# Nanobody variants against a Pontosvirinae HNH nuclease

The site on this HNH nuclease from Pontosvirinae posed a problem of mixed chemistry. Tryptophan, proline, alanine and valine offered nonpolar surface, but among them lay charged and polar groups that are costly to bury without a partner. A nanobody had to cover the former while accommodating the latter.

Target sequence: MKPYEDMAKVVAYDPDTGDLTWLVDAAYNVKKGSKIRTKNTGGYLVFRYQGTLYLAHRVCWLLQTGEWPIEMLDHINGDKGDNRAVNLREVGAKGNAQNMKKYSTNTSGQPGVSKDTRGKWTVRLGKIHLGTHVDYDKAVAIRKAAEKIYGYHENHGRTT

Starting nanobody: EVQLLESGGGEVQPGGSLRLSCAASGFTFPPRSTSWYRQAPGKQREWVSTIFRLGNTNYAESVKGRFTISRDNAKNTLYLQMSSLRAEDTAVYYCAKYELIDTPGGRYFKPYWGQGTLVTVKP

In silico complex, binder last:
């Protein structure tokens, strides 16, 4: 089953206003029809559903395209709360290649990114599974975005 | 070569009905949401209705219960069935569709507009 169909049952995206609106009662105090308004410390809109924390702008992209972003998303006008479709841009492969040069070229030098038995790259933040990707650069980009949102909660790197 | 072509506008009496069509061609990316907008003389363009990729719909409050958006995917055609028309519905009606633009620097959405079709509700 594609991730789009699962997410489309939970929130509705209006590409002209940038709003995400709940289609379900997601928690005691989160009612159907209300808009996602919560920002993280980095200024990004976020929401939690069934124990999973989501970046609103990545969900907006999923709902608009039918697939998760394969690269980092940028807000063209710099306003991280403005998720109108015209304000979202998926950064191209050029930026991804430069990220590879910044990080180790070994198979897995990035915390939270590991190769599974099928040769795909699994992305985690602590115990939270963020997805599996064929492309290492995509997996690293997703992990880095997650680190910016949550920080290093898992403490498995050099700081524990 | 991305084109949106509206038709079906005209003059109608108050309380009347019209069906607008928007034929789309030249789009190369997966289906996206498609919308109707309208612009009355001297006013800003305002959103009317959207049909989303999976067929769910949304409407401006001013047209809820009177207008129905629909589409025929086989014909790449968007429709707006308008009923109970009022003088304030007089406007040029546009369809709009997003296309995903792929450049070496990244991918972004660009809205495309049709030329518009005039709806006049007589006094």
């Amino acid at each position: 089953m594609k991730p789009y169909e699962d997410m489309a049952k939970v929130v509705a995206y209006d590409p002209d206003t940038g709003d995400l609106t709940w289609l379900v009662d997601a928690a005691y105090n989160v009612k159907k029809g209300s808009k996602i308004r919560t920002k993280n410390t980095g200024g990004y809109l976020v929401f939690r559903y069934q124990g999973t924390l989501y970046l609103a702008h990545r969900v907006c992209w999923l709902l608009q395209t039918g697939e998760w972003p394969i690269e980092m998303l940028d807000h063209i006008n710099g306003d991280k709360g403005d998720n109108r479709a015209v304000n979202l841009r998926e950064v191209g492969a050029k930026g991804n290649a430069q990220n590879m040069k910044k990080y180790s070229t070994n198979t897995s030098g990035q915390p939270g990114v590991s190769k599974d038995t099928r040769g795909k790259w699994t992305v985690r933040l602590g115990k939270i599974h963020l997805g599996t990707h064929v492309d290492y650069d995509k997996a690293v980009a997703i992990r880095k975005a997650a680190e910016k949102i949550y920080g290093y909660h898992e403490n498995h790197g050099r700081t524990t | 070569e991305v084109q949106l072509l509206e038709s079906g506008g005209g003059e109608v009496q108050p309380g009347g009905s019209l069906r607008l069509s928007c034929a789309a061609s030249g789009f190369t990316f997966p289906p996206r949401s498609t919308s109707w907008y309208r612009q009355a003389p001297g006013k800003q363009r305002e959103w009317v209705s959207t049909i989303f990729r999976l067929g769910n719909t949304n409407y401006a409050e001013s047209v809820k219960g009177r207008f129905t958006i629909s589409r025929d995917n086989a014909k790449n055609t968007l429709y707006l069935q308008m009923s109970s028309l009022r003088a304030e519905d007089t406007a040029v009606y546009y369809c709009a569709k997003y296309e995903l633009i792929d450049t070496p620097g990244g991918r972004y959405f660009k809205p495309y507009w049709g030329q518009g079709t005039l709806v006049t509700v007589k006094p």

All structures and changes in binding described here were computed, and none was measured. Residues are numbered sequentially along each chain, not by an antibody scheme. Each substitution was made in the best design so far and judged against it.

Trial 1. Y98→N replaced a CDR3 tyrosine that lay against target P15 and A85 and hydrogen-bonded to D16. The substitution was predicted to impair binding and was dropped. The variant could not be placed reliably on the target, but asparagine was probably too short to span the tyrosine's contacts.

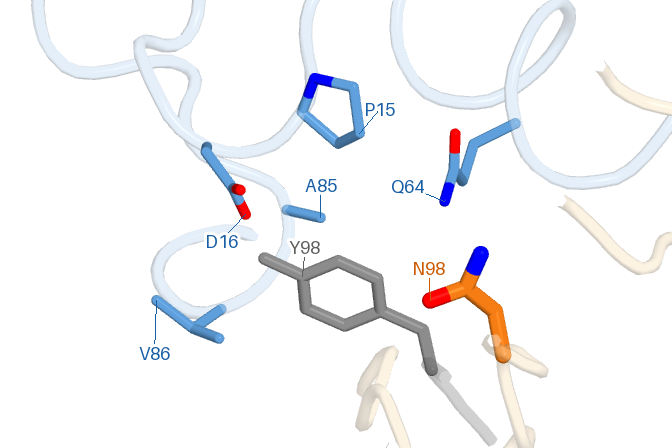
Y98→N is shown with the old side chain in gray, the new one in orange, and target P15, D16, Q64, A85 and V86 in blue. In every panel, a dashed line is a polar contact in that particular model; a bond that most other predictions lack is treated as absent in the text.

Trial 2. S33→Y enlarged a CDR1 serine that only grazed target P15 and Q64. This was predicted to destabilize the complex, so serine stayed. No dependable model of the complex emerged; there may have been too little room for a ring.

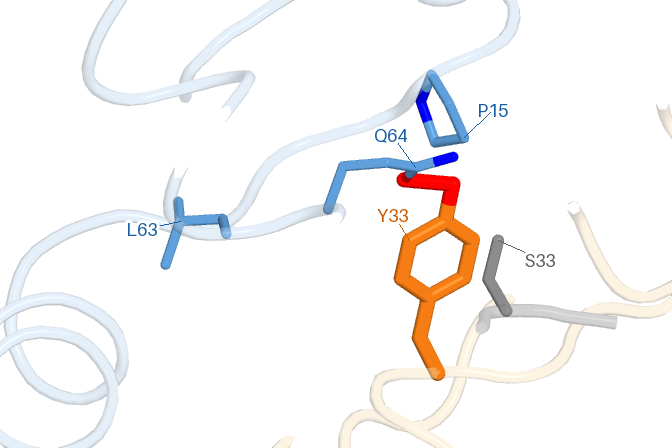
S33→Y is shown near target P15, L63 and Q64.

Trial 3. R107→H altered a CDR3 arginine that rested on target W61 and E90, forming both a salt bridge and a backbone-to-backbone hydrogen bond with E90. Histidine was predicted to impair binding and was not kept. Its contacts were uncertain, but a shorter, mostly neutral side chain would plausibly make a poorer partner for the glutamate.

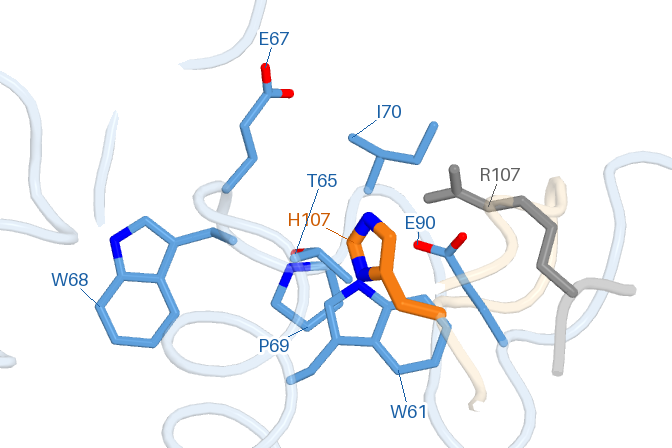
R107→H is overlaid on the earlier design's pose, with target residues including W61, E67 and E90.

Trial 4. Y108→T exchanged a CDR3 tyrosine that leaned on target R89. It was predicted to improve binding, and the variant became the best design so far. Threonine hydrogen-bonded to the backbone of target L88. Its hydroxyl, held close to the main chain, probably suited this strand better than one at the tip of a long ring.

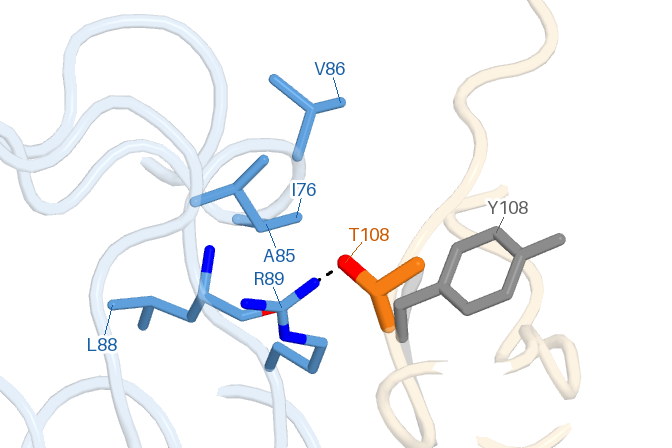
Y108→T appears beside target I76, L88 and R89.

Trial 5. R107→E reversed the charge of the CDR3 arginine, which now engaged target E90 through packing, a salt bridge and a backbone hydrogen bond. The reversal was predicted to destabilize the complex greatly, and arginine remained. No reliable pose was obtained, although repulsion between the two glutamates was a likely contributor.

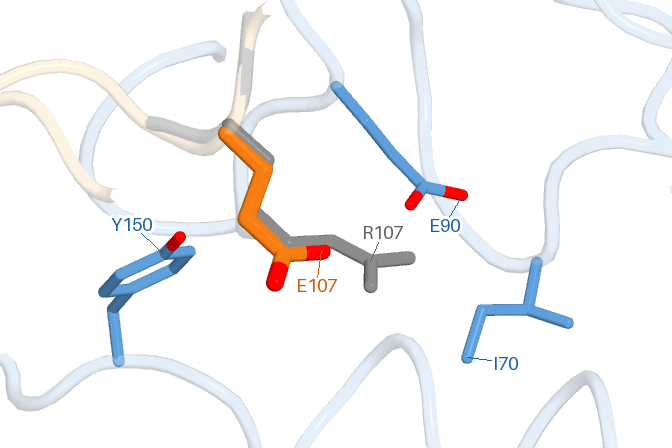
R107→E is drawn with target I70, E90 and Y150.

Trial 6. R107→N put a neutral amide in place of the same arginine paired with target E90. It was predicted to impair binding severely and was discarded. The binding geometry was again unresolved. Since asparagine carries no charge, the result suggested that losing arginine's reach and positive charge was costly even without added repulsion.

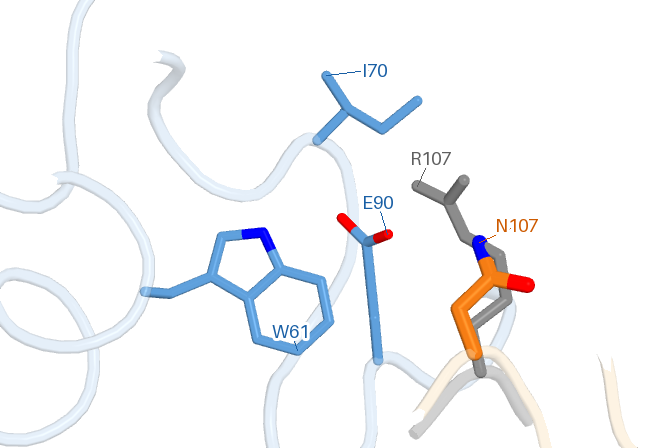
R107→N is shown with target W61, I70 and E90.

Trial 7. P111→V changed a CDR3 proline that sat against target V86. Predicted binding was essentially unchanged, and proline was retained. Valine touched V86 as well, while binder L54 gained contact with target A8 and binder Y98 with target V86. Either compact nonpolar residue seemed adequate, and the extra contacts brought no evident benefit.

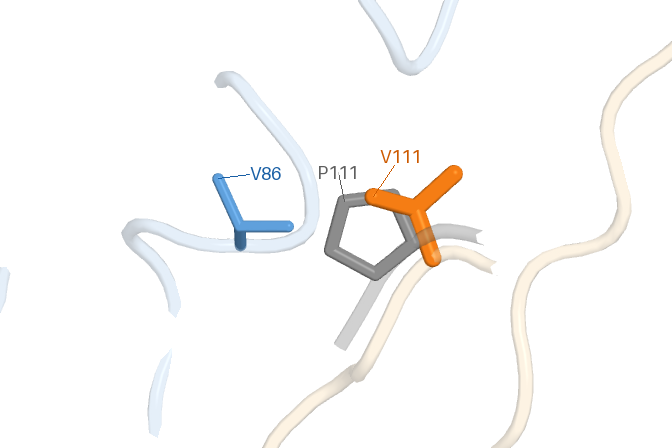
P111→V is shown next to target V86.

Trial 8. N56→R lengthened a CDR2 residue that lightly brushed target Y4. The complex was predicted to be about as stable as before, so asparagine stayed. Arginine reached the backbone of target A8 with a hydrogen bond, whose value may have been offset by the cost of ordering a flexible side chain.

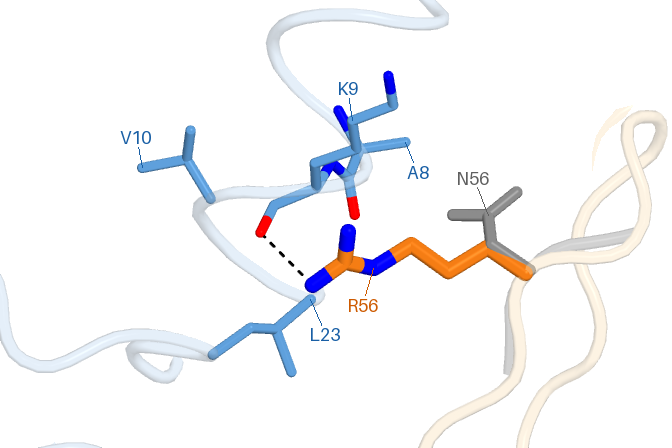
N56→R is shown near target A8, K9, V10 and L23, with the old binder laid onto the new pose.

Trial 9. F52→N replaced a CDR2 phenylalanine in marginal contact with target Y4. The substitution was predicted to improve binding greatly and was carried forward. Asparagine made only light contact with target Y4, L63 and G66, while binder Y37 gained a hydrogen bond to the backbone of target D16. Removing a bulky, little-used ring may have let the binder settle better, but the contacts did not fully explain so large a change.

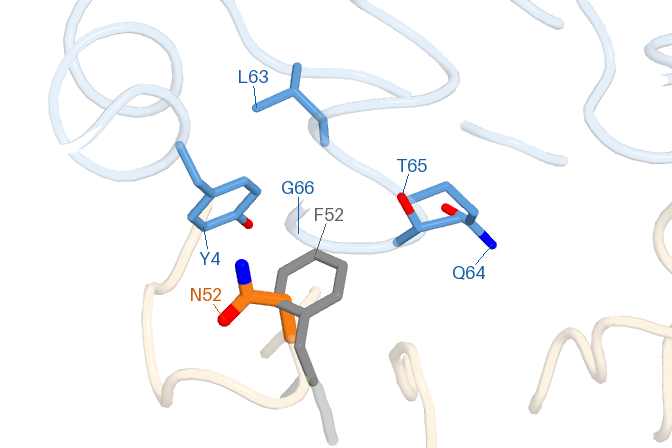
F52→N appears with target Y4, L63, Q64, T65 and G66.

Trial 10. F109→Y added a hydroxyl to the CDR3 ring nestled among target W61, Q64, T65 and A85. The addition was predicted to destabilize the complex severely and was rejected. Tyrosine kept the same neighbors, and binder W47 gained contact with target P15, so the contacts offered no explanation. One possibility was that the hydroxyl became buried without a partner.

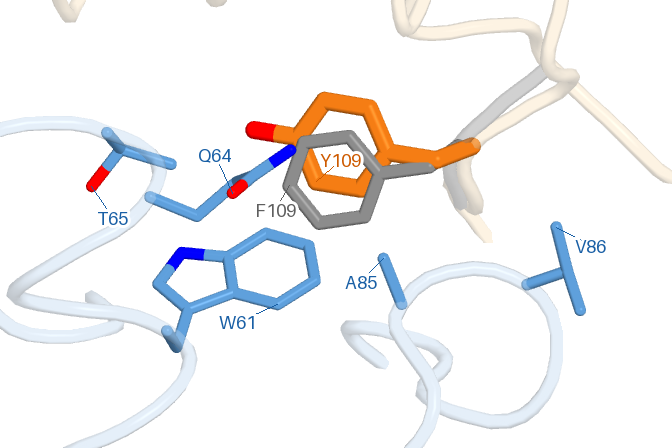
F109→Y is shown among target W61, Q64, T65, A85 and V86.

Trial 11. F109→Q swapped the same ring, in contact with target W61, Q64, T65 and A85, for a flexible amide. Glutamine was predicted to impair binding, and phenylalanine stayed. The new residue hydrogen-bonded to Q64 and touched A85 but no longer lay against W61 or T65. Together with the tyrosine result, this suggested a preference for a wholly nonpolar ring.

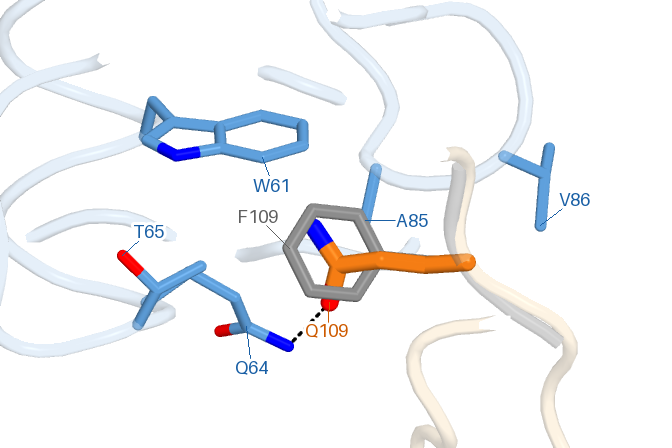
F109→Q is drawn with target W61, Q64, T65, A85 and V86.

Trial 12. S35→L placed a larger, nonpolar side chain at a CDR1 position that scarcely reached target P15. Leucine was predicted to stabilize the complex and joined the best design so far. It fitted against P15, and binder Y37 gained packing with target D14, although binder S33 lost a hydrogen bond to target Q64. Better coverage of the proline ring probably outweighed that loss.

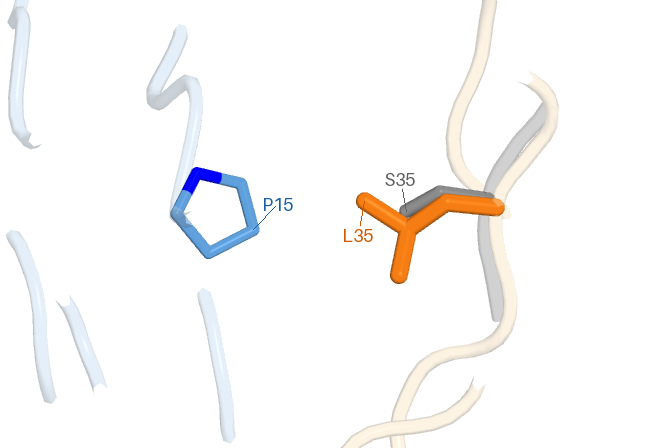
S35→L is shown beside target P15.

Trial 13. L54→A trimmed a CDR2 leucine that had no consistent contact with the target in this design. It made little difference to predicted binding and was not adopted. Alanine only skimmed target E5, suggesting that this position contributed little with either side chain.

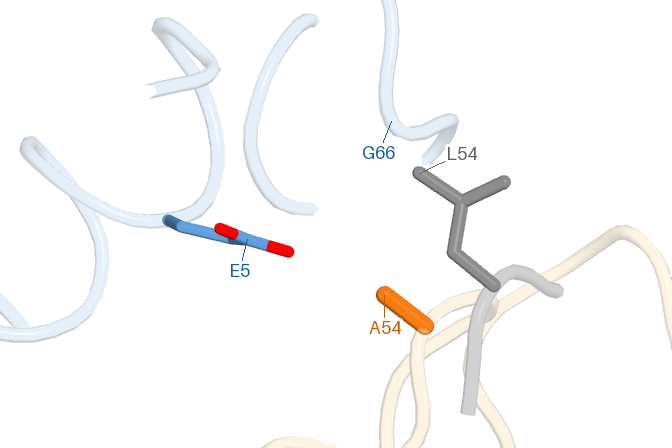
L54→A appears near target E5 and G66.

Trial 14. P111→Q introduced an amide where the CDR3 proline met target V86. This was predicted to impair binding greatly, and proline remained. Glutamine lost the V86 packing and merely grazed target D16. Binder L35 lost its packing against target P15, and binder Y37 its packing and hydrogen bond with target D14. New hydrogen bonds from binder Y37 and Y98 to target D16, and contact between binder R53 and target Y4, did not compensate. Since valine had been tolerated, glutamine's length or polarity was a likelier cause than loss of the proline ring.

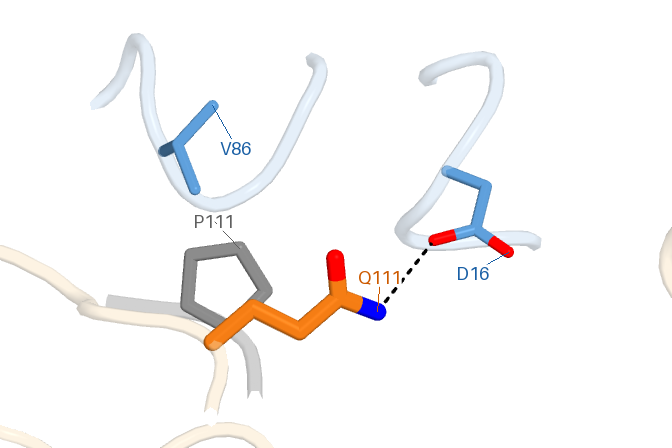
P111→Q is shown with target D16 and V86.

Trial 15. R107→N was repeated in the updated design, where arginine lay along target E90 and shared a backbone hydrogen bond with it, without a salt bridge. The substitution was predicted to destabilize the complex and was set aside. Asparagine preserved the backbone bond but lost the packing, implying that arginine's long side chain mattered beyond ion pairing.

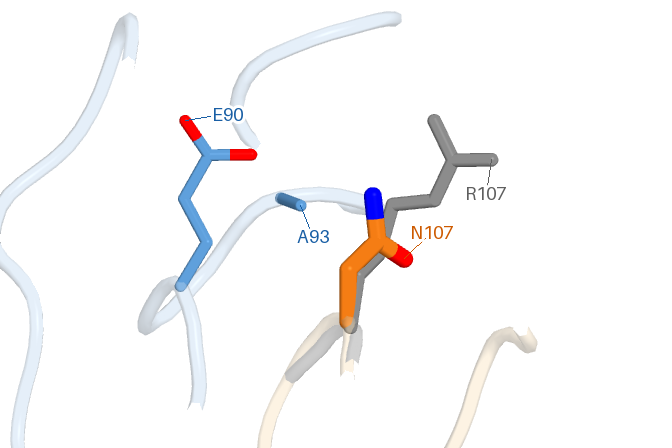
R107→N is drawn beside target E90 and A93.

Trial 16. R53→Y replaced a CDR2 arginine in glancing contact with target T65 and E67. Predicted binding stayed about level, and arginine was kept. Tyrosine settled against T65, a contact that apparently offered no net advantage.

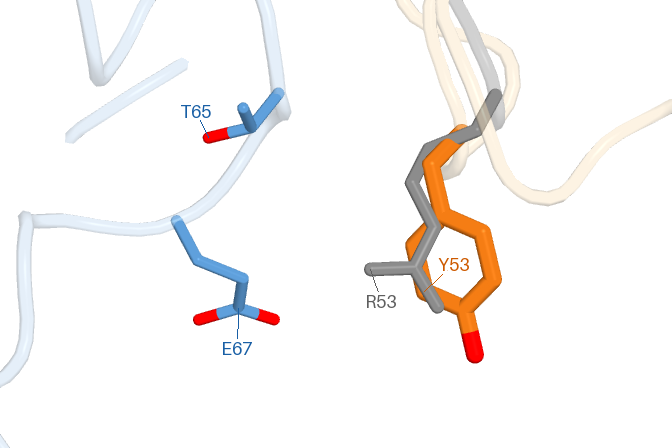
R53→Y is shown near target T65 and E67.

Trial 17. T108→E put a negative charge where the CDR3 threonine hydrogen-bonded to the backbone of target L88 and touched R89. No appreciable change in the stability of the complex was predicted, so threonine stayed. Glutamate gave up the backbone bond but contacted target I76 and R89 and formed a salt bridge with R89, seemingly an even trade.

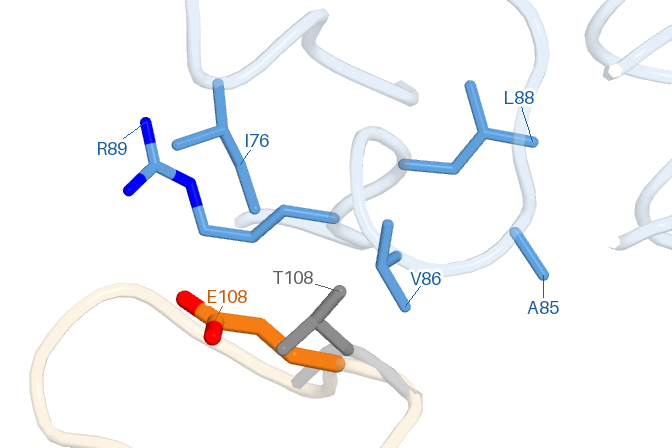
T108→E appears with target I76, L88 and R89.

The best design overall came from trial 12 and carried S35→L/F52→N/Y108→T. Together, these substitutions were predicted to improve binding greatly over the start, and the interface was modelled with confidence.

Final nanobody: EVQLLESGGGEVQPGGSLRLSCAASGFTFPPRSTLWYRQAPGKQREWVSTINRLGNTNYAESVKGRFTISRDNAKNTLYLQMSSLRAEDTAVYYCAKYELIDTPGGRTFKPYWGQGTLVTVKP

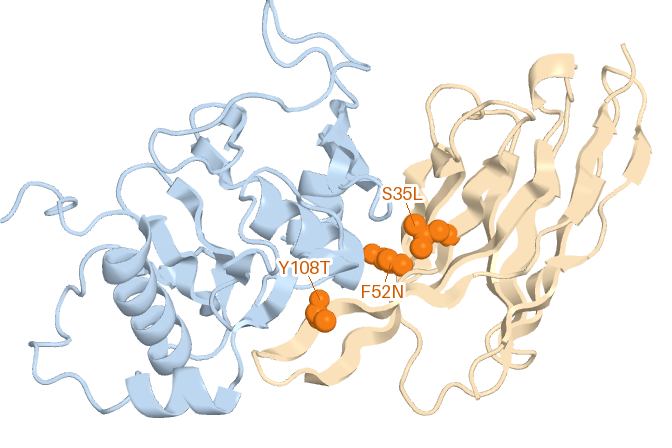
The whole final complex is shown with the target in pale blue, the binder in pale orange, and side chains that differ from the start as orange spheres.

For this target, the predictions favored an interface built around CDR3. They called for phenylalanine at binder position 109 against target W61, Q64, T65 and A85, tyrosine at 98 over target P15 and A85, and arginine at 107 along target E90. Binder position 111 suited a compact nonpolar residue, proline or valine, against target V86. Position 108 suited a polar residue with a partner, either threonine for the target's L88 backbone or glutamate for its R89.

Outside CDR3, the predictions favored leucine at binder position 35 over target P15, and asparagine at 52, which hydrogen-bonded to target Y4 in the final model. Binder framework residues Y37, R45, W47 and W113 covered the patch formed by target A12, D14 and D16, and binder L100 met target W61, though none of these was varied. The substitutions tried at binder positions 53, 54 and 56 made little difference. For predicted binding, the changes to avoid were a bulky ring at 33 or 52, a short amide at 98, a shorter neutral or acidic residue at 107, added polarity at 109, and a longer polar side chain at 111.